Substitutions in a minibinder against a Streptomyces tectonin domain-containing protein

Target sequence: MADWVKVAGALTAISAGSRTTVWGVNAASAIYRYTNYDANPWINIPGGLSDIGAGVDGTVWGVNGGNQVFRYTGDQDSANPWKSVNGSLKRIAVGSRTNVWGVDPGGSIYRYTNNDASGGNPWVKIPGTAIDIAAGADGTVWHINSGAEIYRYTGDQPS

Starting binder sequence: MERYDEIVIDFAARKDALADEKFARLRRLGGDIPPNAHPSILYYYDIDDGELKPIFRFDPAALTPAQLRVVYRYQRRFERLFAEVRRKLRAL

The target is a tectonin domain-containing protein from Streptomyces, possibly a single domain of it. The site consists of loops and adjoining strands. The first helix of the 92-residue binder lies against target Arg19, Thr20, Val56 and Asp57, while two strands and their nearby loops reach target Arg33, Tyr37, Arg71 and Arg97. Residues not marked as the target's belong to the binder. All structures, and all effects on binding, are computed rather than measured.

Step 1, Asp5→Phe with Ile33→Leu, reads as a large loss in predicted affinity. Asp5 in the helix originally rests against target Asp138, and Ile33 in a loop against target Tyr37. The variant cannot be placed reliably, so its contacts offer no explanation.

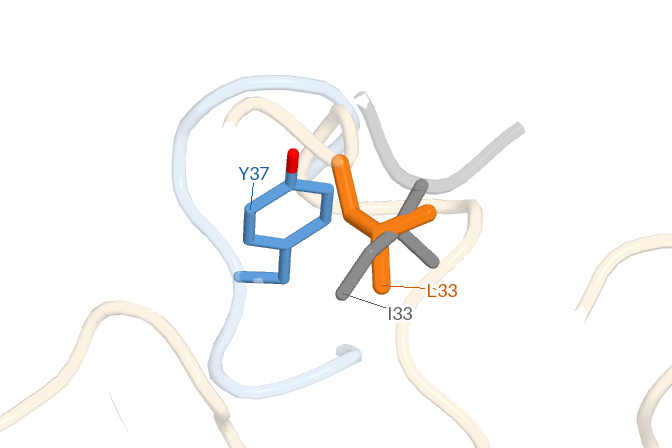
Ile33→Leu beside target Tyr37, overlaid on the earlier pose, with the old side chain gray, the new one orange and the target blue. In every panel, a dashed line is a polar contact in that particular model; a bond that most other predictions lack is treated as absent in the text.

Step 2 assesses Asp20→Tyr with Ile47→Glu, and the variant is predicted to bind far less strongly than the running best. It gives up the salt bridge from helix residue Asp20 to target Arg19 and puts a charge where a hydrophobic loop residue met target Arg71. Either could be costly, but no dependable pose emerges.

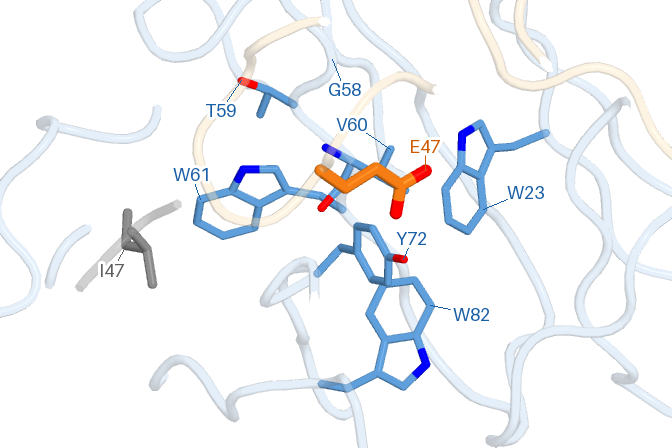
Ile47→Glu, overlaid on the earlier pose, near target Thr59, Trp61 and Tyr72.

Against this target, the step 3 variant, Tyr43→Asn with Ile47→Tyr, is a better predicted binder than the running best. Where Ile47 met only target Arg71, Tyr47 also lies against target Thr59, Trp61, Arg97 and Tyr112, and hydrogen-bonds to target Trp61 and the backbone of target Arg97. In the first strand, Asn43 trades the old ring's contacts with target Val56 to Gly58 for a hydrogen bond to the backbone of target Asp57. A ring with a polar tip plausibly suits the aromatic and arginine side chains around position 47, although neither substitution is tested alone. Both are carried forward.

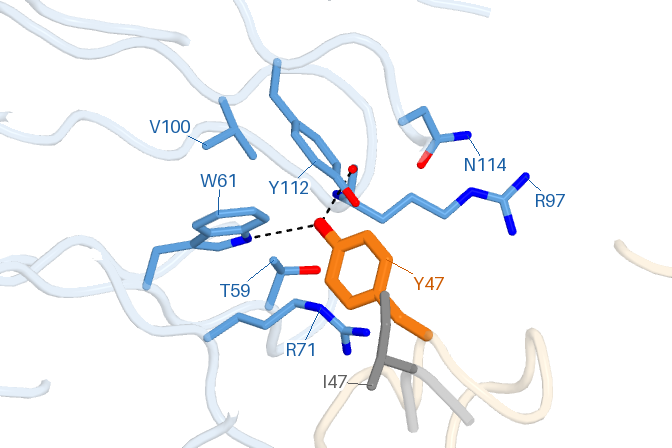
Ile47→Tyr among target Thr59, Trp61, Arg71, Arg97 and Tyr112.

Step 4, Glu2→Asn with Ser40→Asp, probably makes no real difference to computed affinity. Neither original residue has a stable partner. Asn2 only grazes target Pro158, and Asp40, in the first strand, only brushes target Arg33, Thr35 and Ile43. Such marginal contacts fit a neutral result, and the running best is unchanged.

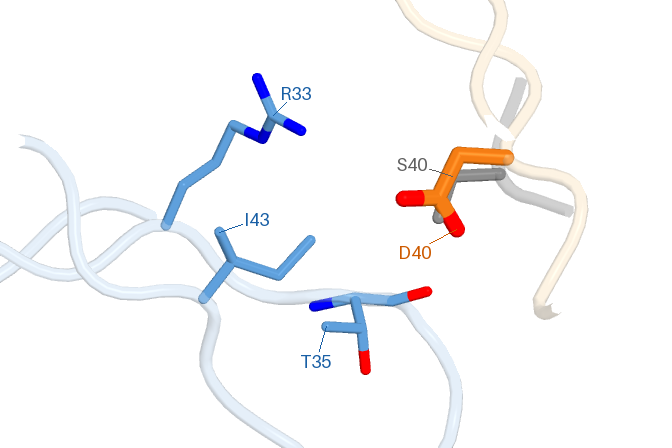
Ser40→Asp near target Arg33, Thr35 and Ile43.

Step 5 assesses Lys15→Phe with Asn36→Glu, and the variant is expected to bind more strongly than the running best. Helix position 15 loses its hydrogen bond to target Thr20 and now merely skims it, while the previously free loop position 36 just reaches target Asn40. Elsewhere, Asp16 gains a salt bridge to target Arg19 but loses hydrogen bonds, and Asn43 gains a hydrogen bond to target Thr21. The new side chains' contacts do not explain the gain, which may be indirect. Both are retained.

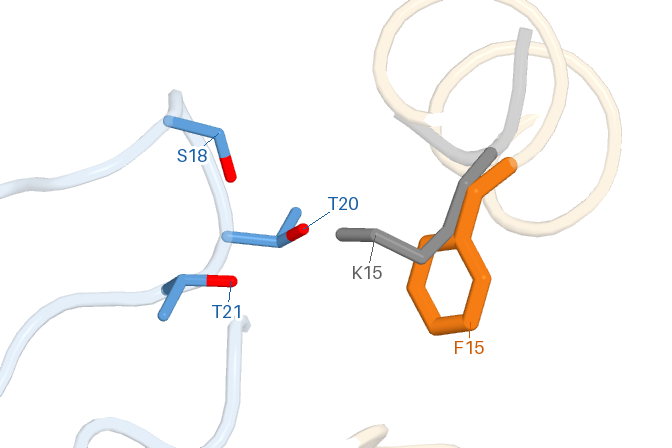
Lys15→Phe beside target Ser18, Thr20 and Thr21.

The step 6 variant, Ile55→Asp with Arg57→Gln, is modelled as a far worse binder than the running best. Both lie in the second strand. Gln57 preserves the contact with target Ile43, but Asp55 scarcely reaches target Gln76, against which isoleucine rested. Exchanging a strand-favoring hydrophobic residue for a carboxylate with no firm partner may weaken both packing and fold.

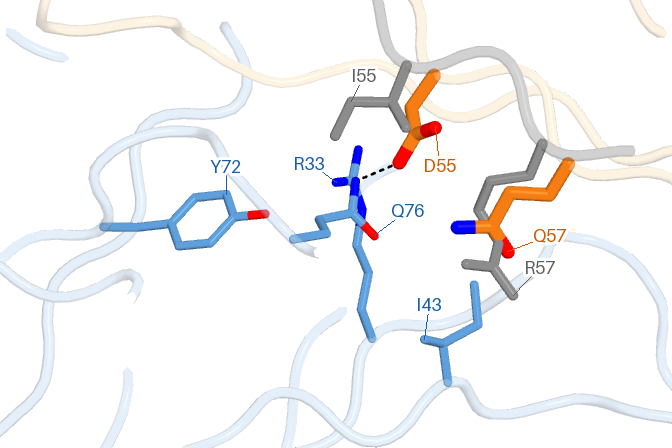
Ile55→Asp and Arg57→Gln with target Arg33, Ile43, Tyr72 and Gln76.

For step 7, Asp16→Trp with Arg57→Phe, the prediction is a large drop in affinity. Trp16 still lies against target Arg19 and Thr20, but without the salt bridge and hydrogen bonds that aspartate made there. Phe57 keeps the contact with target Ile43, so the loss of polar pairing along the helix seems the likelier cause.

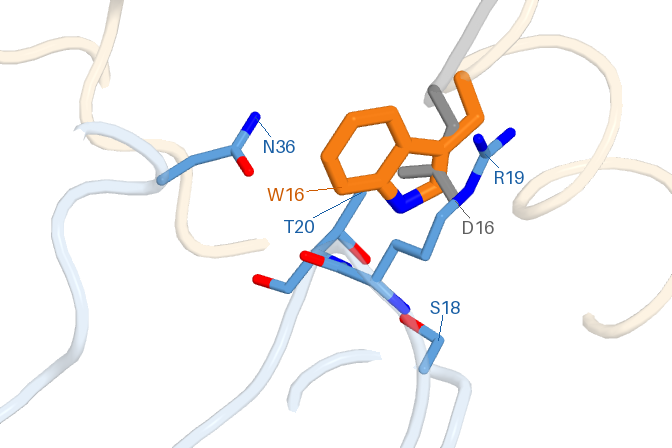
Asp16→Trp near target Ser18, Arg19 and Thr20.

Step 8 tests His38→Phe with Tyr44→Ile, and computed binding is much weaker than for the running best. Loop position 38 stays against target Tyr37. In the first strand, Tyr44 covered target Tyr72, Thr73 and Gly74, whereas isoleucine reaches only the glycine. This stretch may need a broad ring, though the whole pose also shifts.

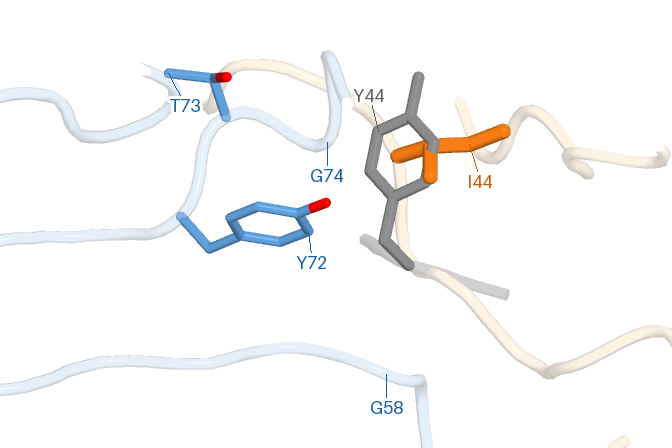
Tyr44→Ile with target Tyr72, Thr73 and Gly74.

In step 9, Ile9→Arg with Pro35→Asn gives a much poorer predicted binder than the running best. Helix position 9 still meets target Ala137, now with a charged side chain. Loop position 35 loses its contact with target Ala39 and its backbone hydrogen bond to target Asn40, although it still touches the latter. The rigidity of proline may help hold this loop in place.

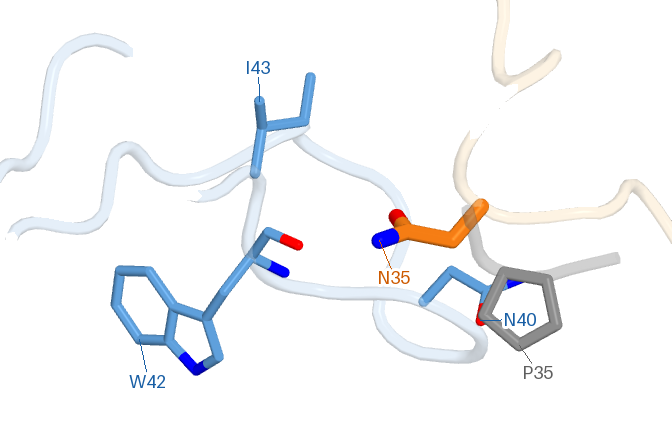
Pro35→Asn near target Asn40, Trp42 and Ile43, with the old binder overlaid on the new pose.

Step 10, Leu42→Phe with Leu52→Gln, reads as a steep fall in modelled affinity. The two strand leucines lay against target Arg33 and Asp57, respectively. Phe42 instead makes only glancing contact with target Thr21 and Gly58, and Gln52 has no lasting partner. The ring may be too bulky and the amide too polar to reproduce the packing of leucine.

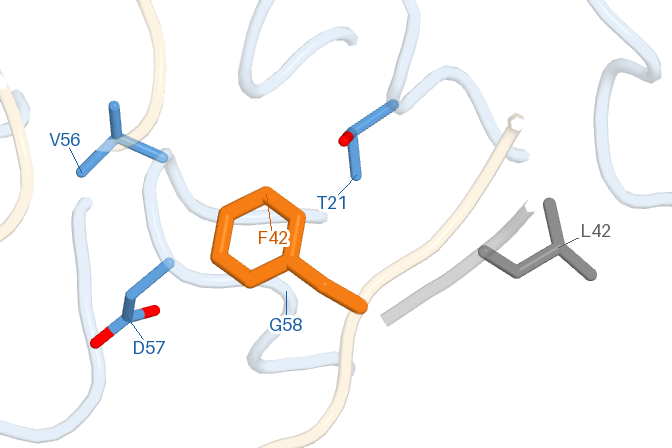
Leu42→Phe near target Thr21 and Gly58, with the old binder overlaid on the new pose.

Step 11 assesses Pro35→Arg with Tyr45→Phe, and the variant is predicted to bind far more weakly than the running best. Arg35 leaves target Ala39 and Asn40 for target Ile43. In the first strand, Phe45 keeps the ring's packing but loses the hydrogen bond to target Arg97, as expected without a hydroxyl, and the backbone pairing with target Gly58. Either substitution could account for the result.

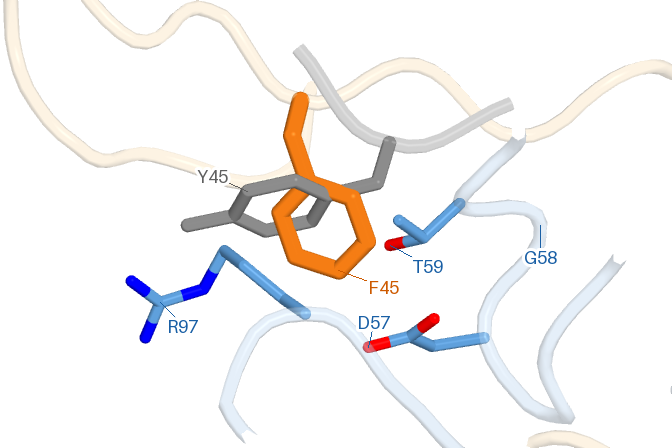
Tyr45→Phe among target Asp57, Gly58, Thr59 and Arg97.

The step 12 variant, Ile9→Leu with Leu52→His, is expected to be a far worse binder than the running best. Leu9 nearly loses touch with target Ala137, and His52 no longer rests on target Asp57. Together with steps 9 and 10, this suggests that aliphatic shape matters at these positions, though neither is varied alone.

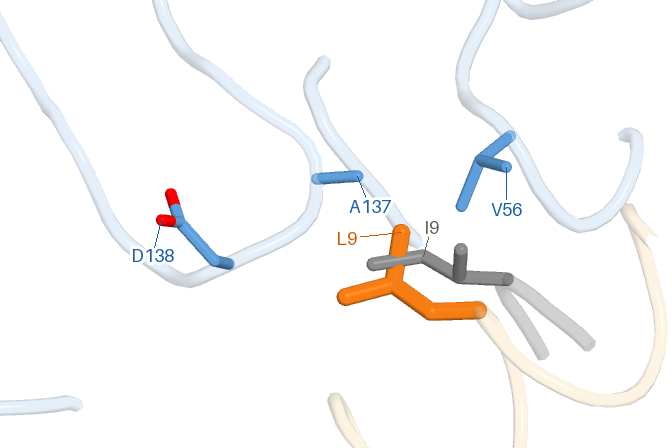
Ile9→Leu beside target Val56, Ala137 and Asp138.

For step 13, Glu36→Tyr with His38→Tyr, the calculation indicates a large loss in affinity. Position 36 still grazes target Asn40, and position 38 still lies against target Tyr37, so the local contacts do not explain it. Farther away, Tyr45 loses its backbone pairing with target Gly58.

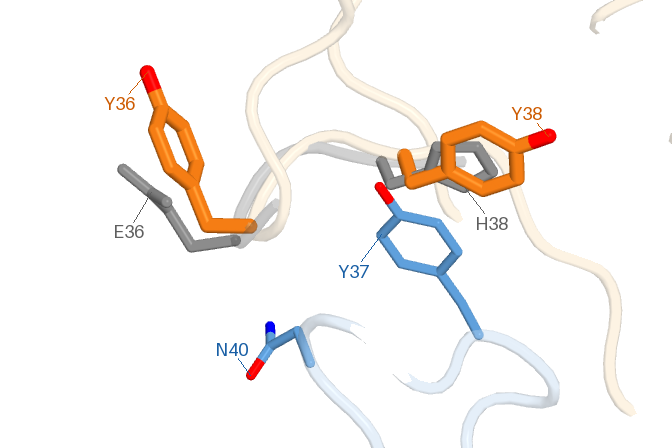
His38→Tyr and Glu36→Tyr with target Tyr37 and Asn40.

Step 14 tests Tyr4→Phe with Asn43→Ser, and modelled binding is far weaker than for the running best. Lacking the hydroxyl, helix residue Phe4 loses the hydrogen bond to target Asp57 and settles along target Ser96 to Thr98. Ser43 loses the hydrogen bonds to target Thr21 and Arg33, and Tyr45 loses those to target Gly58 and Arg97. A disturbed polar network around target Asp57 is a plausible cause.

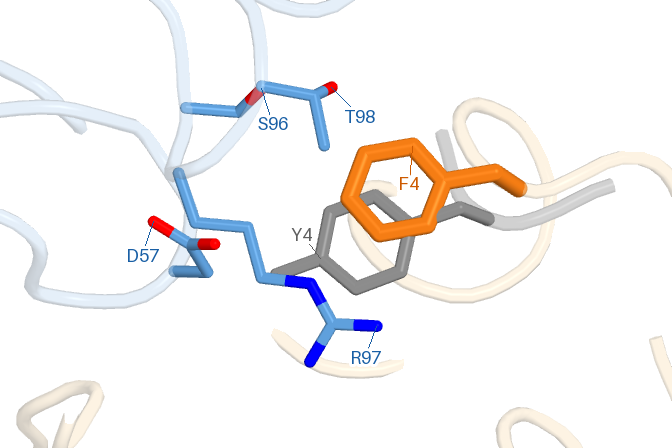
Tyr4→Phe near target Asp57, Ser96, Arg97 and Thr98.

In step 15, Ala19→Val with Ser40→Asp gives a better predicted binder than the running best, and both are kept. In the helix, Ala19 hardly reached target Asn36, whereas the larger valine sits against target Thr20. Ser40 only brushed target Thr35, whereas aspartate forms a salt bridge with target Arg33. Leu42 also gains contact with target Trp23 and Tyr72. Asp40 made no such bridge in step 4, so any benefit appears to depend on its surroundings. The Asp16 salt bridge and the bonds from Asn43 to target Thr21 and Arg33 disappear, suggesting that their loss alone does not explain earlier declines.

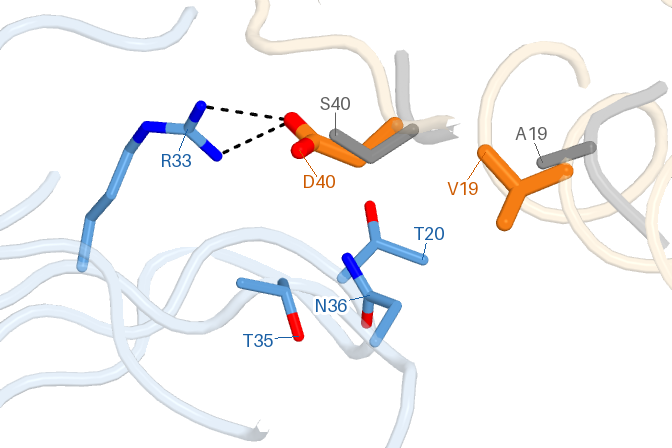
Ser40→Asp and Ala19→Val with target Thr20, Arg33, Thr35 and Asn36.

The best design overall carries Lys15→Phe, Ala19→Val, Asn36→Glu, Ser40→Asp, Tyr43→Asn and Ile47→Tyr. It is predicted to bind far better than the starting design, and its interface is modelled with confidence.

Final binder sequence: MERYDEIVIDFAARFDALVDEKFARLRRLGGDIPPEAHPDILNYYDYDDGELKPIFRFDPAALTPAQLRVVYRYQRRFERLFAEVRRKLRAL

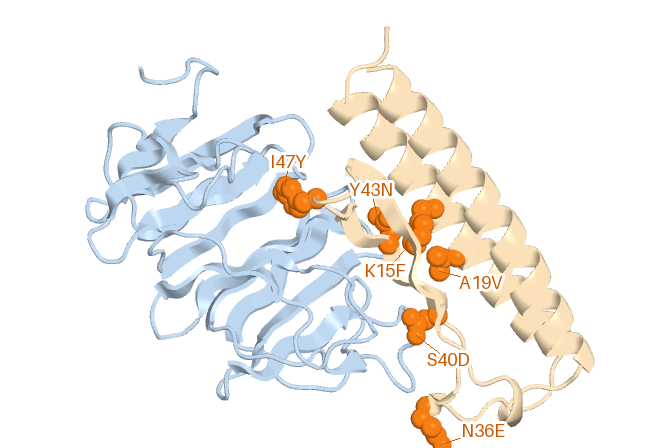
The final complex, with the target pale blue, the binder pale orange and the side chains that differ from the start as orange spheres.

Because substitutions come in pairs, preferences at single positions remain inferences. The predictions favor an interface built on tyrosines: Tyr47 beside target Trp61, Tyr44 across target Tyr72 to Gly74, and Tyr4 and Tyr45 hydrogen-bonded to target Asp57 and Arg97. They also favor acidic residues facing the target's Arg19 (Asp16 and Asp20) and Arg33 (Asp40), aliphatic packing from Ile9, Val19, Leu42, Leu52 and Ile55, and retention of Pro35, His38 and Asn43. They disfavor variants that remove the hydroxyl at position 4 or 45, place larger rings at 16, 38 or 42, replace the loop proline, or put polar or charged side chains at the aliphatic contacts.